# Point Mutations in a Helical Minibinder Against UPF0303 Protein C7256_26520

The target is UPF0303 protein C7256_26520 from Lachnospiraceae, shown here as a sequence that may be one domain of it.

Target sequence: MEELQKEIERIRREQEELVFAVFDEETAWETGKRLRQTALEKGYAVAISVTLNRRRLFACAMAGTTPINDEWIRRKENTVYKFFKSSYEMSLYMKLKGDSIGPRYGLEDRLYAAAGGAVPVCVKGAGIVGTVTVSGLAEHEDHALVVSVLREMIAEETAGGRD

Starting binder: SDLTPEEMAKEGEKRYQEVLAALKKSGLPQDEVDGIIDRARARLELIQLYAGNFDKMDADEKADIYRVLGMKEQEERYAKKAAAR

Here is the predicted structure of the unmutated complex.
């Protein structure tokens, strides 16, 4: 209980810092490319998706993944778009409540995933506009991989400071 | 003051209609308009989902409703209640 609450608060603070000035088709492509390259360097086999306004702008299935990973991606993305929270925050929240998305909200469980790996794309002034999603690792690792790349992208945006 | 579930749904619908009205005057490209409408509709649907399950809702979900409605004082009050557990 205490550990879950602390982790939820950490994830919320983390998410508050993940804000882009701009996120367009080029950003989406570069984010997906960097996720794949980082996964290769770490020896990970993952499926990757980047969406903006529900439109898929990047998709990749690395060797060793299966269509089951693609189903997880779809369910995780649906969770972000439905609740405006990362799928990892939803996972921790459901564990805290001893509940699941379907029973709690009267939704079809198979369409959603309270499982880490989908992270909202937030743009200053617009809020949540998209998703970056990975499937293939333990849920906390899927989430951490996405966050690590988003932090790099945002840090480079800030350093490039071309307003 | 706290909203009832009916007031939440009504306020959500009002804000959605305000977005639609503002977009009619905006002159924005249609693809940008479509994106704004999609996100506004998704927020209304979340409010409706929570209001329809109000008896199950806790302080975290109430904070979410008030955040989506732009009611910062109420959002913060419920966020503090959620953290105090």
């Amino acid at each position: 209980m205490e550990e879950l609450q602390k982790e939820i608060e950490r994830i919320r603070r983390e998410q508050e810092e993940l804000v882009f000035a701009v996120f367009d088709e080029e950003t989406a492509w570069e984010t997906g490319k960097r996720l794949r390259q980082t996964a290769l360097e770490k020896g990970y086999a993952v499926a990757i998706s980047v969406t903006l306004n529900r439109r898929r702008l990047f998709a990749c299935a690395m060797a060793g993944t299966t269509p089951i990973n693609d189903e997880w991606i779809r369910r995780k993305e649906n969770t972000v778009y439905k609740f405006f929270k990362s799928s990892y925050e939803m996972s921790l929240y459901m564990k805290l409540k001893g509940d699941s998305i379907g029973p709690r909200y009267g939704l079809e469980d198979r369409l959603y995933a309270a499982a880490g790996g989908a992270v909202p794309v937030c743009v200053k002034g617009a809020g949540i506009v998209g998703t970056v999603t990975v499937s293939g690792l333990a849920e906390h690792e899927d989430h951490a991989l996405v966050v690590s790349v988003l932090r790099e992208m945002i840090a480079e945006e800030t350093a490039g400071g071309r307003d | 003051s706290d909203l009832t579930p009916e007031e939440m749904a009504k306020e959500g619908e009002k804000r959605y209609q305000e977005v639609l009205a503002a977009l009619k005057k905006s002159g924005l490209p249609q693809d940008e308009v479509d994106g704004i409408i999609d996100r506004a509709r998704a927020r209304l649907e979340l409010i409706q989902l929570y209001a329809g399950n109000f008896d199950k809702m806790d302080a975290d979900e109430k904070a979410d409703i008030y955040r989506v409605l732009g009611m910062k004082e109420q959002e913060e009050r419920y966020a503090k209640k959620a953290a105090a557990r």

The structures, contacts and effects described below were all computed with a structural model, not measured; they are plausible but unverified.

## Trial 1: methionine in place of Arg43, asparagine in place of Glu45, phenylalanine in place of Leu49

The starting design served as the first running best. All three mutations fell on the binder's helix 2. Arg43 packed on the target's Phe84, Glu45 made only slight contact with the target's Lys82, and Leu49 packed on the target's Phe83, Tyr105 and Leu107.

The variant underperformed the running best in silico by a wide margin, and the starting design was kept. Met43 still packed on Phe84, but Asn45 had no lasting contact and Phe49 kept only Tyr105. Nearby, the binder's Tyr50 and Asn53 lost their packing on Tyr105, and Lys56 lost a hydrogen bond to the backbone of the target's Pro103. Contact lost without replacement probably contributed, though the three mutations cannot be separated.

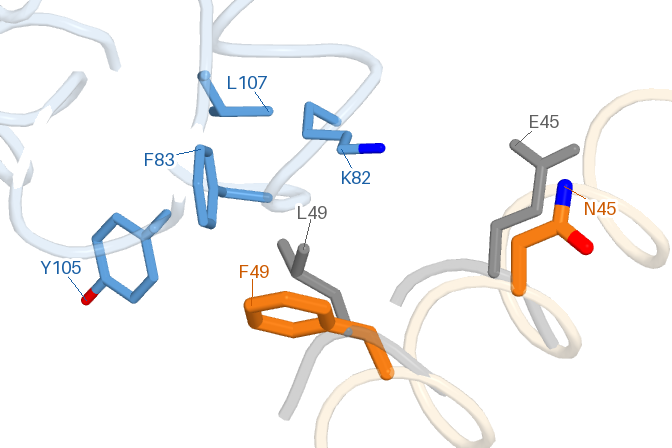
Close-up of phenylalanine in place of Leu49 and asparagine in place of Glu45, with the old side chains gray, the new ones orange, and the target's Lys82, Phe83, Tyr105 and Leu107 blue. These views use one predicted model apiece and draw its polar contacts as dashes; only those that persist from model to model count as bonds in the text.

## Trial 2: phenylalanine in place of Leu49, leucine in place of Tyr50, leucine in place of Lys72

Leu49 was again replaced by phenylalanine, now with different partners. Tyr50, its neighbor on helix 2, packed on the target's Tyr105. Lys72, on helix 3, had no steady contact with the target.

Predicted affinity rose plainly, and all three mutations were carried forward. The binder settled into a shifted pose. Phe49 packed on Tyr105, Leu50 only grazed it, and Leu72 remained without steady contact. Some packing by the binder's Ala42 and Asn53 disappeared, as did the Lys56 hydrogen bond. In exchange, Arg39 gained a hydrogen bond to the backbone of the target's Ile128, and Arg67 gained hydrogen bonds to the backbone of Phe83 and Phe84. These new polar contacts may have outweighed the losses, but the credit belongs to the set, not to any one mutation.

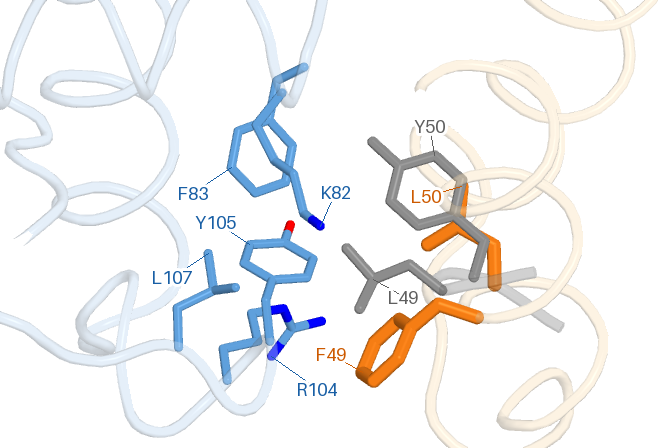
Close-up of phenylalanine in place of Leu49 and leucine in place of Tyr50, near the target's Lys82, Phe83, Arg104, Tyr105 and Leu107.

## Trial 3: tyrosine in place of Asp64

Asp64, on helix 3, formed a salt bridge with the target's Lys85.

Computed binding went down, and Asp64 was retained. Tyr64 packed on Lys85 and made hydrogen bonds to the backbone of Phe83 and Phe84, while Arg67 lost its own hydrogen bonds to those two residues. Glu61 also stopped packing on Tyr105, although Asp58 gained a salt bridge with the target's Arg104 and Gln74 packed on its Ala126. The likeliest reason is charge: neutral tyrosine could not replace the acid that had paired with Lys85.

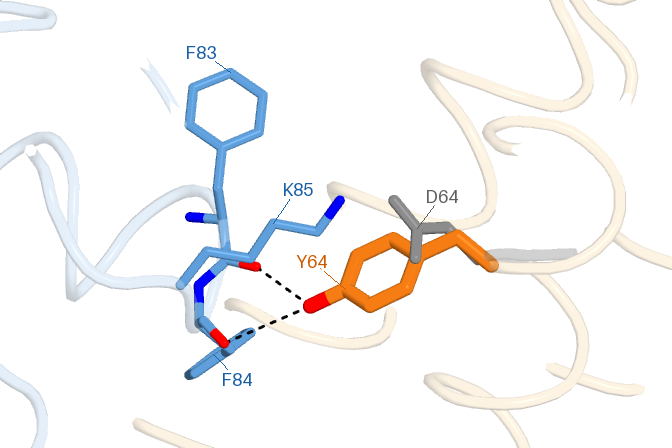
Close-up of tyrosine in place of Asp64, near the target's Phe83, Phe84 and Lys85.

## Trial 4: methionine in place of Leu46, tyrosine in place of Phe49, tyrosine in place of Arg67

On helix 2, Leu46 packed on the target's Phe83 and Phe84, and Phe49 on its Tyr105. On helix 3, Arg67 made hydrogen bonds to the backbone of Phe83 and Phe84 and packed on Lys85, despite the like charge there.

Predicted affinity fell sharply, so none of the three was kept. Met46 packed on Lys82 and Phe83. Tyr49 still packed on Tyr105 and added a hydrogen bond to its backbone. Tyr67, however, had only a glancing contact with Ile128. Elsewhere, Met71 gained packing on Ile128, while Arg39 lost its hydrogen bond there and Tyr78 its packing on Ala126. The missing Arg67 hydrogen bonds are a probable factor, but the blame is shared.

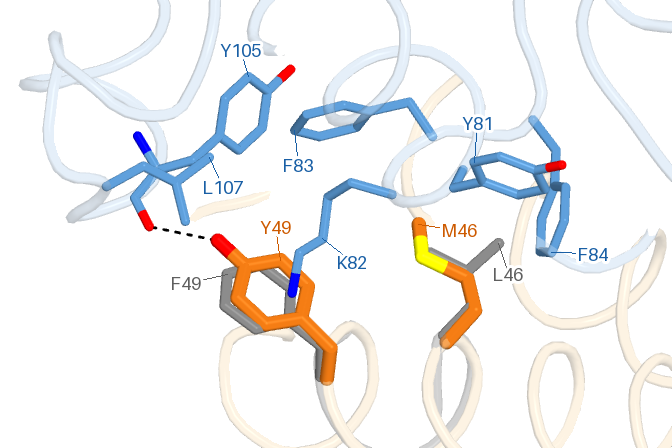
Close-up of methionine in place of Leu46 and tyrosine in place of Phe49, with the old binder laid onto the new pose, near the target's Tyr81, Lys82, Phe83, Phe84, Tyr105 and Leu107.

## Trial 5: leucine in place of Ala42, glutamate in place of Asp60, methionine in place of Arg67

Ala42, on helix 2, lightly touched the target's Tyr81 and Phe84. Asp60, at the start of helix 3, formed a salt bridge with the target's Arg12 and packed on its Tyr93. Arg67 held the backbone contacts described above.

The variant fell far behind the running best in silico, which stood unchanged. Leu42 packed on the target's Arg54, and Glu60 reproduced both contacts of Asp60. Met67 kept only a trace of contact with Lys85. The binder's Arg41 came close to Arg54, a like charge, while Asp58 gained a salt bridge with Arg104. Methionine's inability to replace arginine's hydrogen bonds may explain part of the drop.

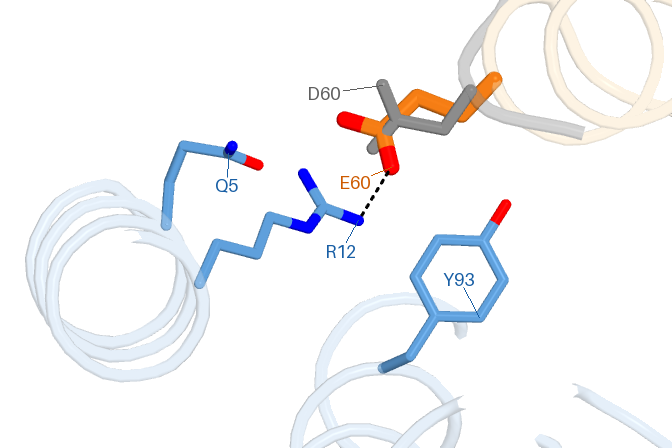
Close-up of glutamate in place of Asp60, near the target's Gln5, Arg12 and Tyr93.

## Trial 6: valine in place of Asp60

This mutation tested position 60 alone, where Asp60 paired with the target's Arg12 and packed on Tyr93.

Computed binding was essentially level with the running best, and the mutation was not carried forward. Val60 gave up the salt bridge but still packed on Tyr93, and the backbone of the binder's Lys56 gained a hydrogen bond to Arg104. The retained packing may have offset the lost charge pair.

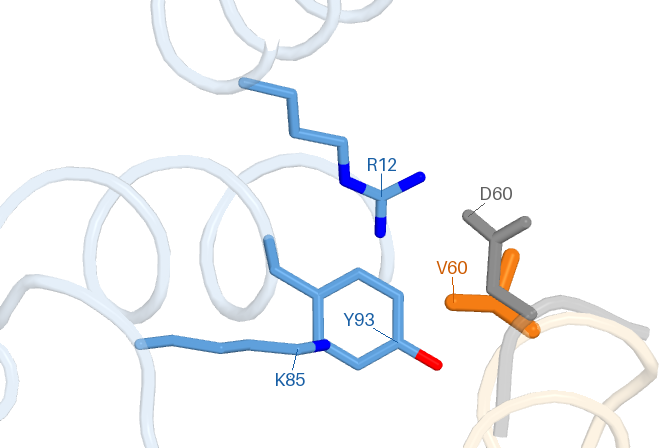
Close-up of valine in place of Asp60, near the target's Arg12, Lys85 and Tyr93.

## Trial 7: arginine in place of Asp31, phenylalanine in place of Met71, methionine in place of Glu75

Asp31, on helix 2, just reached the target's Arg55. On helix 3, Met71 packed on Phe84 and Glu75 brushed Ala126.

The variant underperformed heavily in silico, and the running best remained in place. Arg31 formed a salt bridge with the target's Glu25 but sat near Arg55, another positive charge. Phe71 still packed on Phe84, and Met75 had no lasting contact. Asp58 gained a salt bridge with Arg104, whereas Arg67 lost its hydrogen bond to the backbone of Phe84 and its packing on Lys85. Repulsion at Arg55 may have played a part, but no variant isolates it.

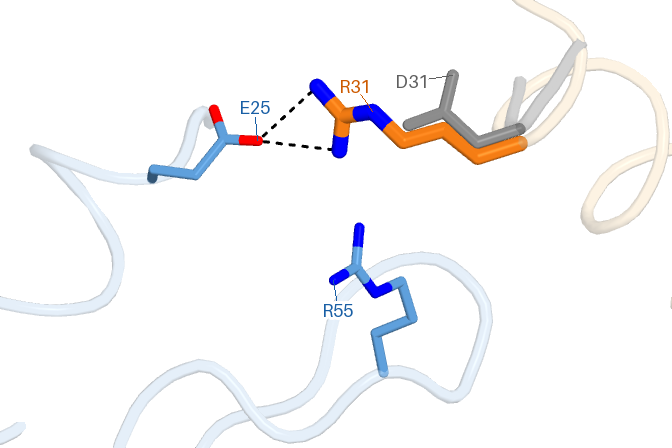
Close-up of arginine in place of Asp31, near the target's Glu25 and Arg55.

## Trial 8: glutamine in place of Leu46

Leu46 packed on the target's Phe83 and Phe84 from helix 2.

Predicted affinity dropped by a large amount, and leucine was kept. Gln46 nevertheless touched Lys82, Phe83 and Phe84 and made hydrogen bonds to the backbone of Lys82 and Phe83. Arg43 gained a hydrogen bond to the backbone of Ala126, and Phe49 packed on Phe83 and Leu107. Lost were the salt bridges from Asp38 to Arg54 and from Asp60 to Arg12, along with Arg39's hydrogen bond to Ile128. A polar side chain was probably a poor match for the aromatic surface.

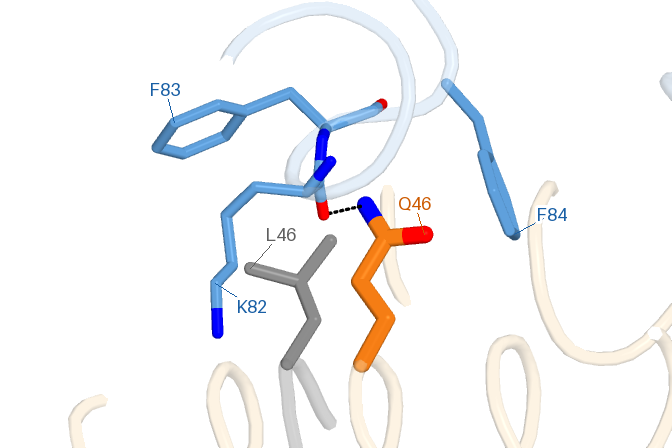
Close-up of glutamine in place of Leu46, near the target's Lys82, Phe83 and Phe84.

## Trial 9: histidine in place of Glu45, threonine in place of Asp60, leucine in place of Glu61

In the running best, Glu45 formed a salt bridge with Lys82 and Asp60 one with Arg12. Glu61, on helix 3, paired with Arg104, packed on Tyr93 and Tyr105, and made a hydrogen bond to Tyr105.

The variant was predicted to bind far less well, and all three mutations were dropped. The model could not place it reliably on the target, so its new contacts cannot be described. Removing acids that faced basic target residues is a plausible cause, though the trial cannot say which one mattered most.

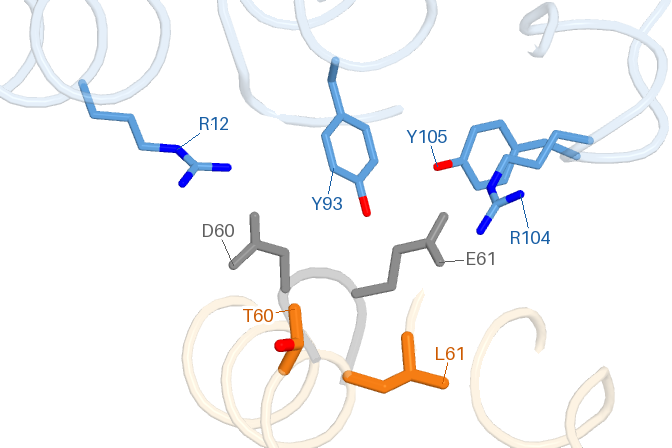
Close-up of leucine in place of Glu61 and threonine in place of Asp60, with the variant laid onto the earlier design's pose, near the target's Arg12, Tyr93, Arg104 and Tyr105.

## Trial 10: isoleucine in place of Arg43, isoleucine in place of Asp64, lysine in place of Arg67

Arg43 packed on Phe84, Asp64 paired with Lys85, and Arg67 made its hydrogen bonds to the backbone of Phe83 and Phe84.

Computed binding went down steeply, leaving the running best as it was. Again no trustworthy placement emerged, and no new contacts can be given. Loss of the acid opposite Lys85 probably hurt, but the other two mutations may have done so as well.

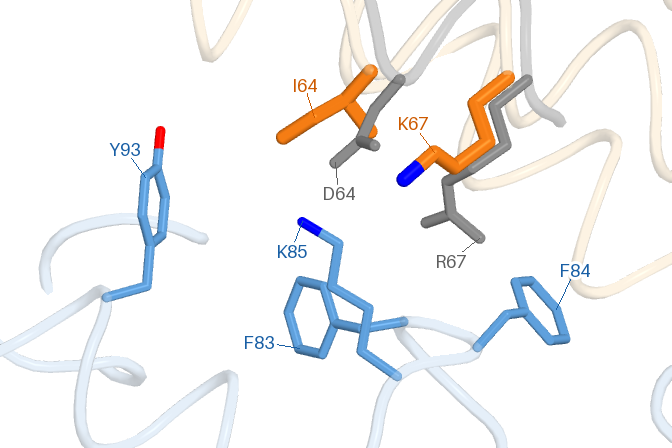
Close-up of lysine in place of Arg67 and isoleucine in place of Asp64, with the variant laid onto the earlier design's pose, near the target's Phe83, Phe84, Lys85 and Tyr93.

## Trial 11: glutamate in place of Phe49

Phe49, on helix 2, packed on the target's Tyr105.

On its own, this mutation brought a large fall in predicted affinity, and Phe49 stayed. Glu49 formed a salt bridge with Lys82, and Asp58 gained one with Arg104, but the packing on Tyr105 was gone, as was that of Tyr78 on Ala126. The new charge pairs apparently did not repay the loss of an aromatic contact.

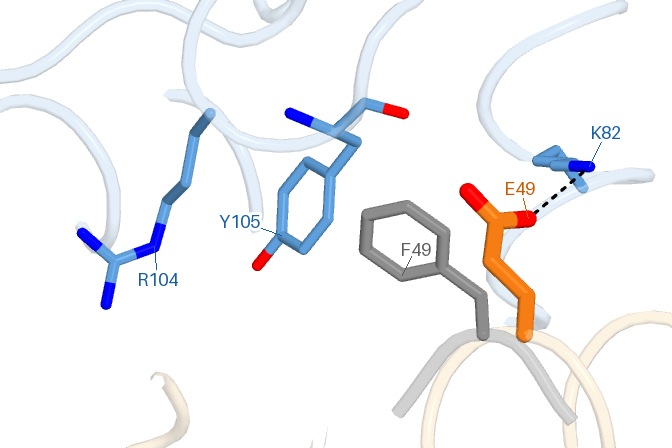
Close-up of glutamate in place of Phe49, near the target's Lys82, Arg104 and Tyr105.

## Trial 12: histidine in place of Phe49, aspartate in place of Glu61, asparagine in place of Gln74

Phe49 packed on Tyr105, Glu61 bound Arg104 and both tyrosines, and Gln74, on helix 3, packed on the target's Gly125.

The variant underperformed badly in silico and was set aside. His49 still packed on Tyr105 and made a hydrogen bond to its backbone. Asp61 kept the salt bridge with Arg104 and a hydrogen bond to Tyr93, but lost its packing on both tyrosines. Asn74 scarcely reached Gly125, and Asp60 lost its salt bridge with Arg12. The shorter side chains at 61 and 74 probably gave up useful contact, with the share of each unknown.

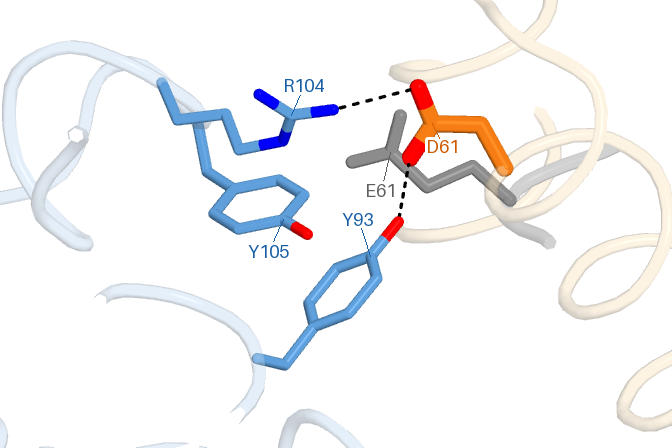
Close-up of aspartate in place of Glu61, near the target's Tyr93, Arg104 and Tyr105.

## Trial 13: tyrosine in place of Val68

Val68, on helix 3, made only slight contact with the target's Phe84.

The variant outperformed the running best in silico by a plain margin, and Tyr68 was carried forward. It packed on Phe83 and Phe84 and made a hydrogen bond to the backbone of Phe83. Arg39 now packed on Tyr81 and Phe84, and Ala42 on Phe84. Leu46 lost its contact with Phe84, and Arg67 its hydrogen bond to Phe83, while Arg67 no longer sat close to the like charge of Lys85. A larger aromatic side chain probably suited this aromatic patch better than small valine.

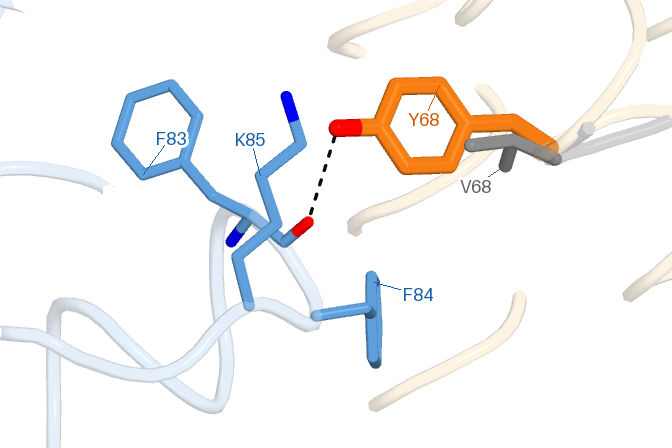
Close-up of tyrosine in place of Val68, near the target's Phe83, Phe84 and Lys85.

## Trial 14: tyrosine in place of Leu46

In the new running best, Leu46 packed on Phe83.

Computed binding went down, and leucine was retained. Tyr46 packed on both Phe83 and Tyr105, and Arg67 regained its hydrogen bond to the backbone of Phe83, though it again lay near Lys85. Arg39 lost its packing on Tyr81. These contacts do not clearly explain the decline; tyrosine's extra bulk may have been unwelcome.

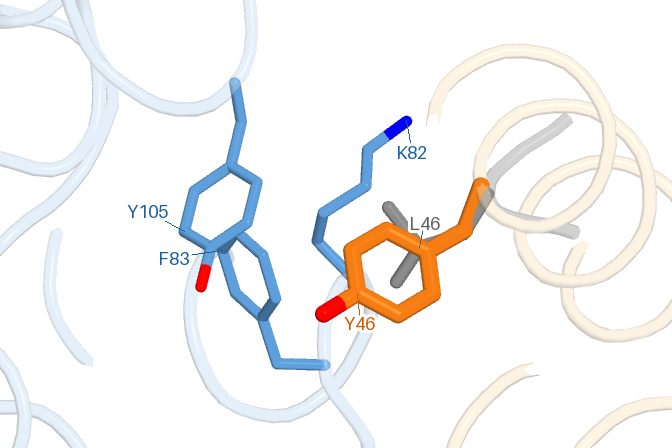
Close-up of tyrosine in place of Leu46, near the target's Lys82, Phe83 and Tyr105.

## Trial 15: alanine in place of Leu46

The same leucine, packed on Phe83, was now cut back to alanine.

Predicted affinity fell steeply, and the running best was unchanged. Ala46 made only faint contact with Lys82. Arg39 lost its packing on Tyr81 and Asp58 its packing on Lys97, although Arg67 regained its hydrogen bond to Phe83, again near Lys85. Alanine was probably too small to fill leucine's place against Phe83.

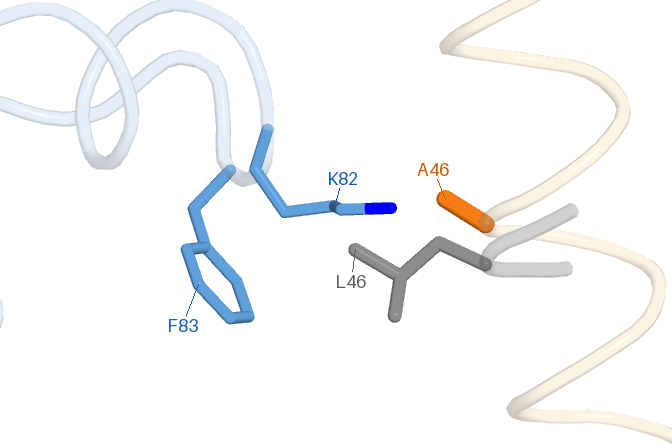
Close-up of alanine in place of Leu46, near the target's Lys82 and Phe83.

## Trial 16: tyrosine in place of Glu32, alanine in place of Asp38, isoleucine in place of Leu46

All three positions lie on helix 2. Glu32 grazed the target's Asn53, Asp38 formed a salt bridge with Arg54, and Leu46 packed on Phe83.

The variant underperformed in silico, and its mutations were discarded. Tyr32 had no steady contact, Ala38 barely reached Arg54, and Ile46 still packed on Phe83. Arg39 lost its packing on Tyr81 and its hydrogen bond to the backbone of Ile128, where Arg43 gained one. Arg67 regained its bond to Phe83, close to Lys85. The lost salt bridge with Arg54 is a reasonable suspect, not an isolated cause.

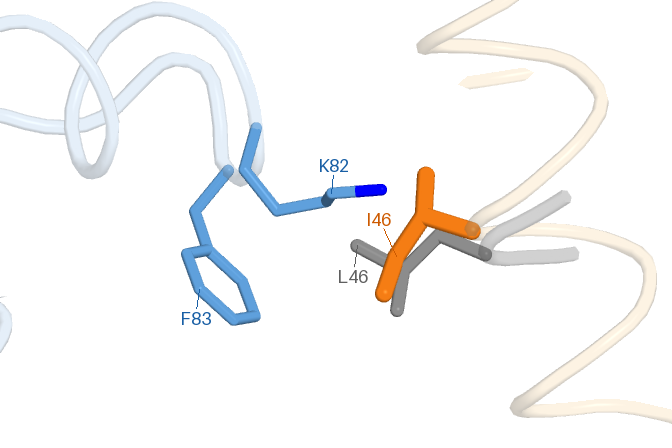
Close-up of isoleucine in place of Leu46, near the target's Lys82 and Phe83.

## Trial 17: leucine in place of Phe49, alanine in place of Tyr68, glutamate in place of Lys81

Phe49 packed on Tyr105. Tyr68 packed on Phe83 and Phe84 with a hydrogen bond to the backbone of Phe83. Lys81, on helix 3, had no steady contact.

Predicted affinity fell by a wide margin, and the running best held. The pose shifted. Leu49 packed on Phe83 and Tyr105, Ala68 hardly touched the two phenylalanines, and Glu81 remained without steady contact. Leu46 gained packing on Phe84, Asp60 a salt bridge with Lys97, and Glu61 a hydrogen bond from its backbone to Tyr93. Arg39 lost its contacts with Tyr81 and Phe84 and its hydrogen bond to Ile128. The small side chain at 68 probably cost contact, but the mutations came together.

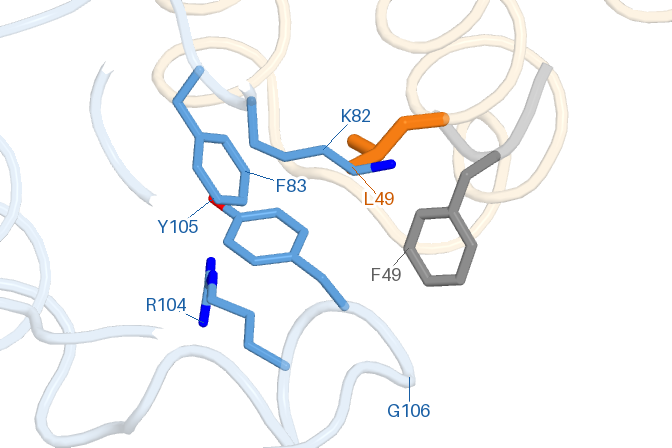
Close-up of leucine in place of Phe49, near the target's Lys82, Phe83, Arg104, Tyr105 and Gly106.

## Trial 18: phenylalanine in place of Arg67

In the running best, Arg67 made a hydrogen bond to the backbone of Phe84.

Computed binding went down, and arginine was kept. Phe67 made only marginal contact with Phe84. Its side chain cannot form the hydrogen bond that arginine supplied, which is the likely reason.

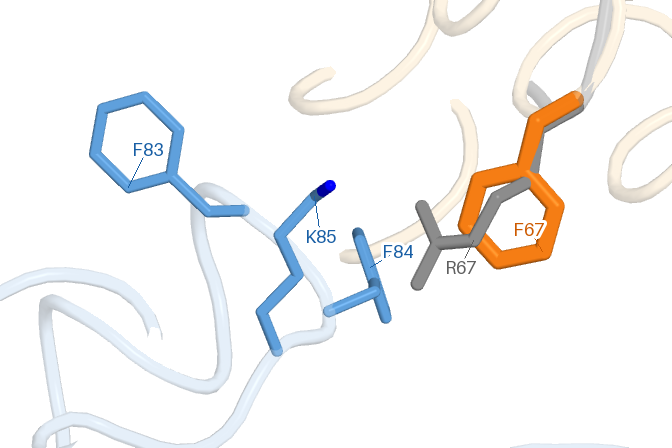
Close-up of phenylalanine in place of Arg67, near the target's Phe83, Phe84 and Lys85.

## The overall best design

The best design was the one from Trial 13. It differs from the start by phenylalanine at 49, leucine at 50, leucine at 72 and tyrosine at 68, and its predicted affinity is far higher than that of the starting design.

Final binder: SDLTPEEMAKEGEKRYQEVLAALKKSGLPQDEVDGIIDRARARLELIQFLAGNFDKMDADEKADIYRYLGMLEQEERYAKKAAAR

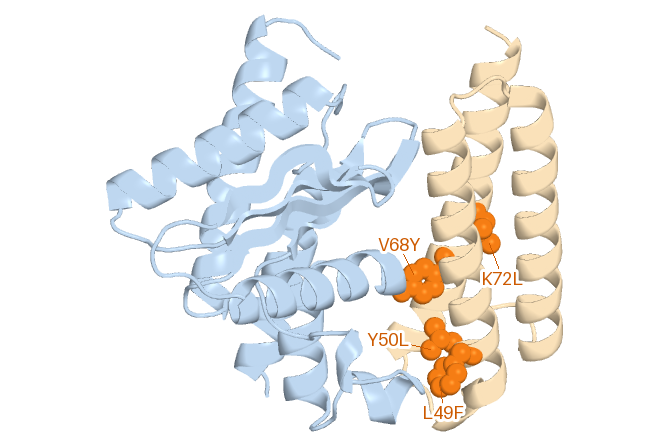
The whole final complex, with the target pale blue, the binder pale orange, and the side chains that differ from the start shown as orange spheres.

## What this target wants from a binder

The predictions favor a binder that covers the target's aromatic patch, Phe83, Phe84 and Tyr105, with well-sized side chains. At binder position 46, leucine was preferred: glutamine, tyrosine and alanine each did worse alone, and methionine and isoleucine did worse in company. At 49, phenylalanine is favored in the improved pose. Glutamate failed there alone, while tyrosine, histidine and leucine failed only alongside other mutations. At 68, tyrosine clearly beat valine.

Around that patch, the target's basic residues favor acids. Asp64 opposite Lys85 has the firmest support, since tyrosine alone did worse. Asp38 near Arg54, Glu45 near Lys82 and Glu61 near Arg104 look useful, but were changed only in combinations. Asp60 appears dispensable, at least before Tyr68 was added, because valine performed about equally.

Arg67 is the instructive exception: a positive charge near Lys85, yet worth keeping, probably for its hydrogen bonds to the target's backbone. Phenylalanine alone did worse there, and every combination that replaced this arginine also lost ground.

The predictions advise against putting polar or very small side chains at 46, trading the aromatic ring at 49 for a charge, or removing Asp64. They also caution against judging a mutation by its contacts alone: glutamine and tyrosine at 46 both gained contacts, yet their predicted affinity fell.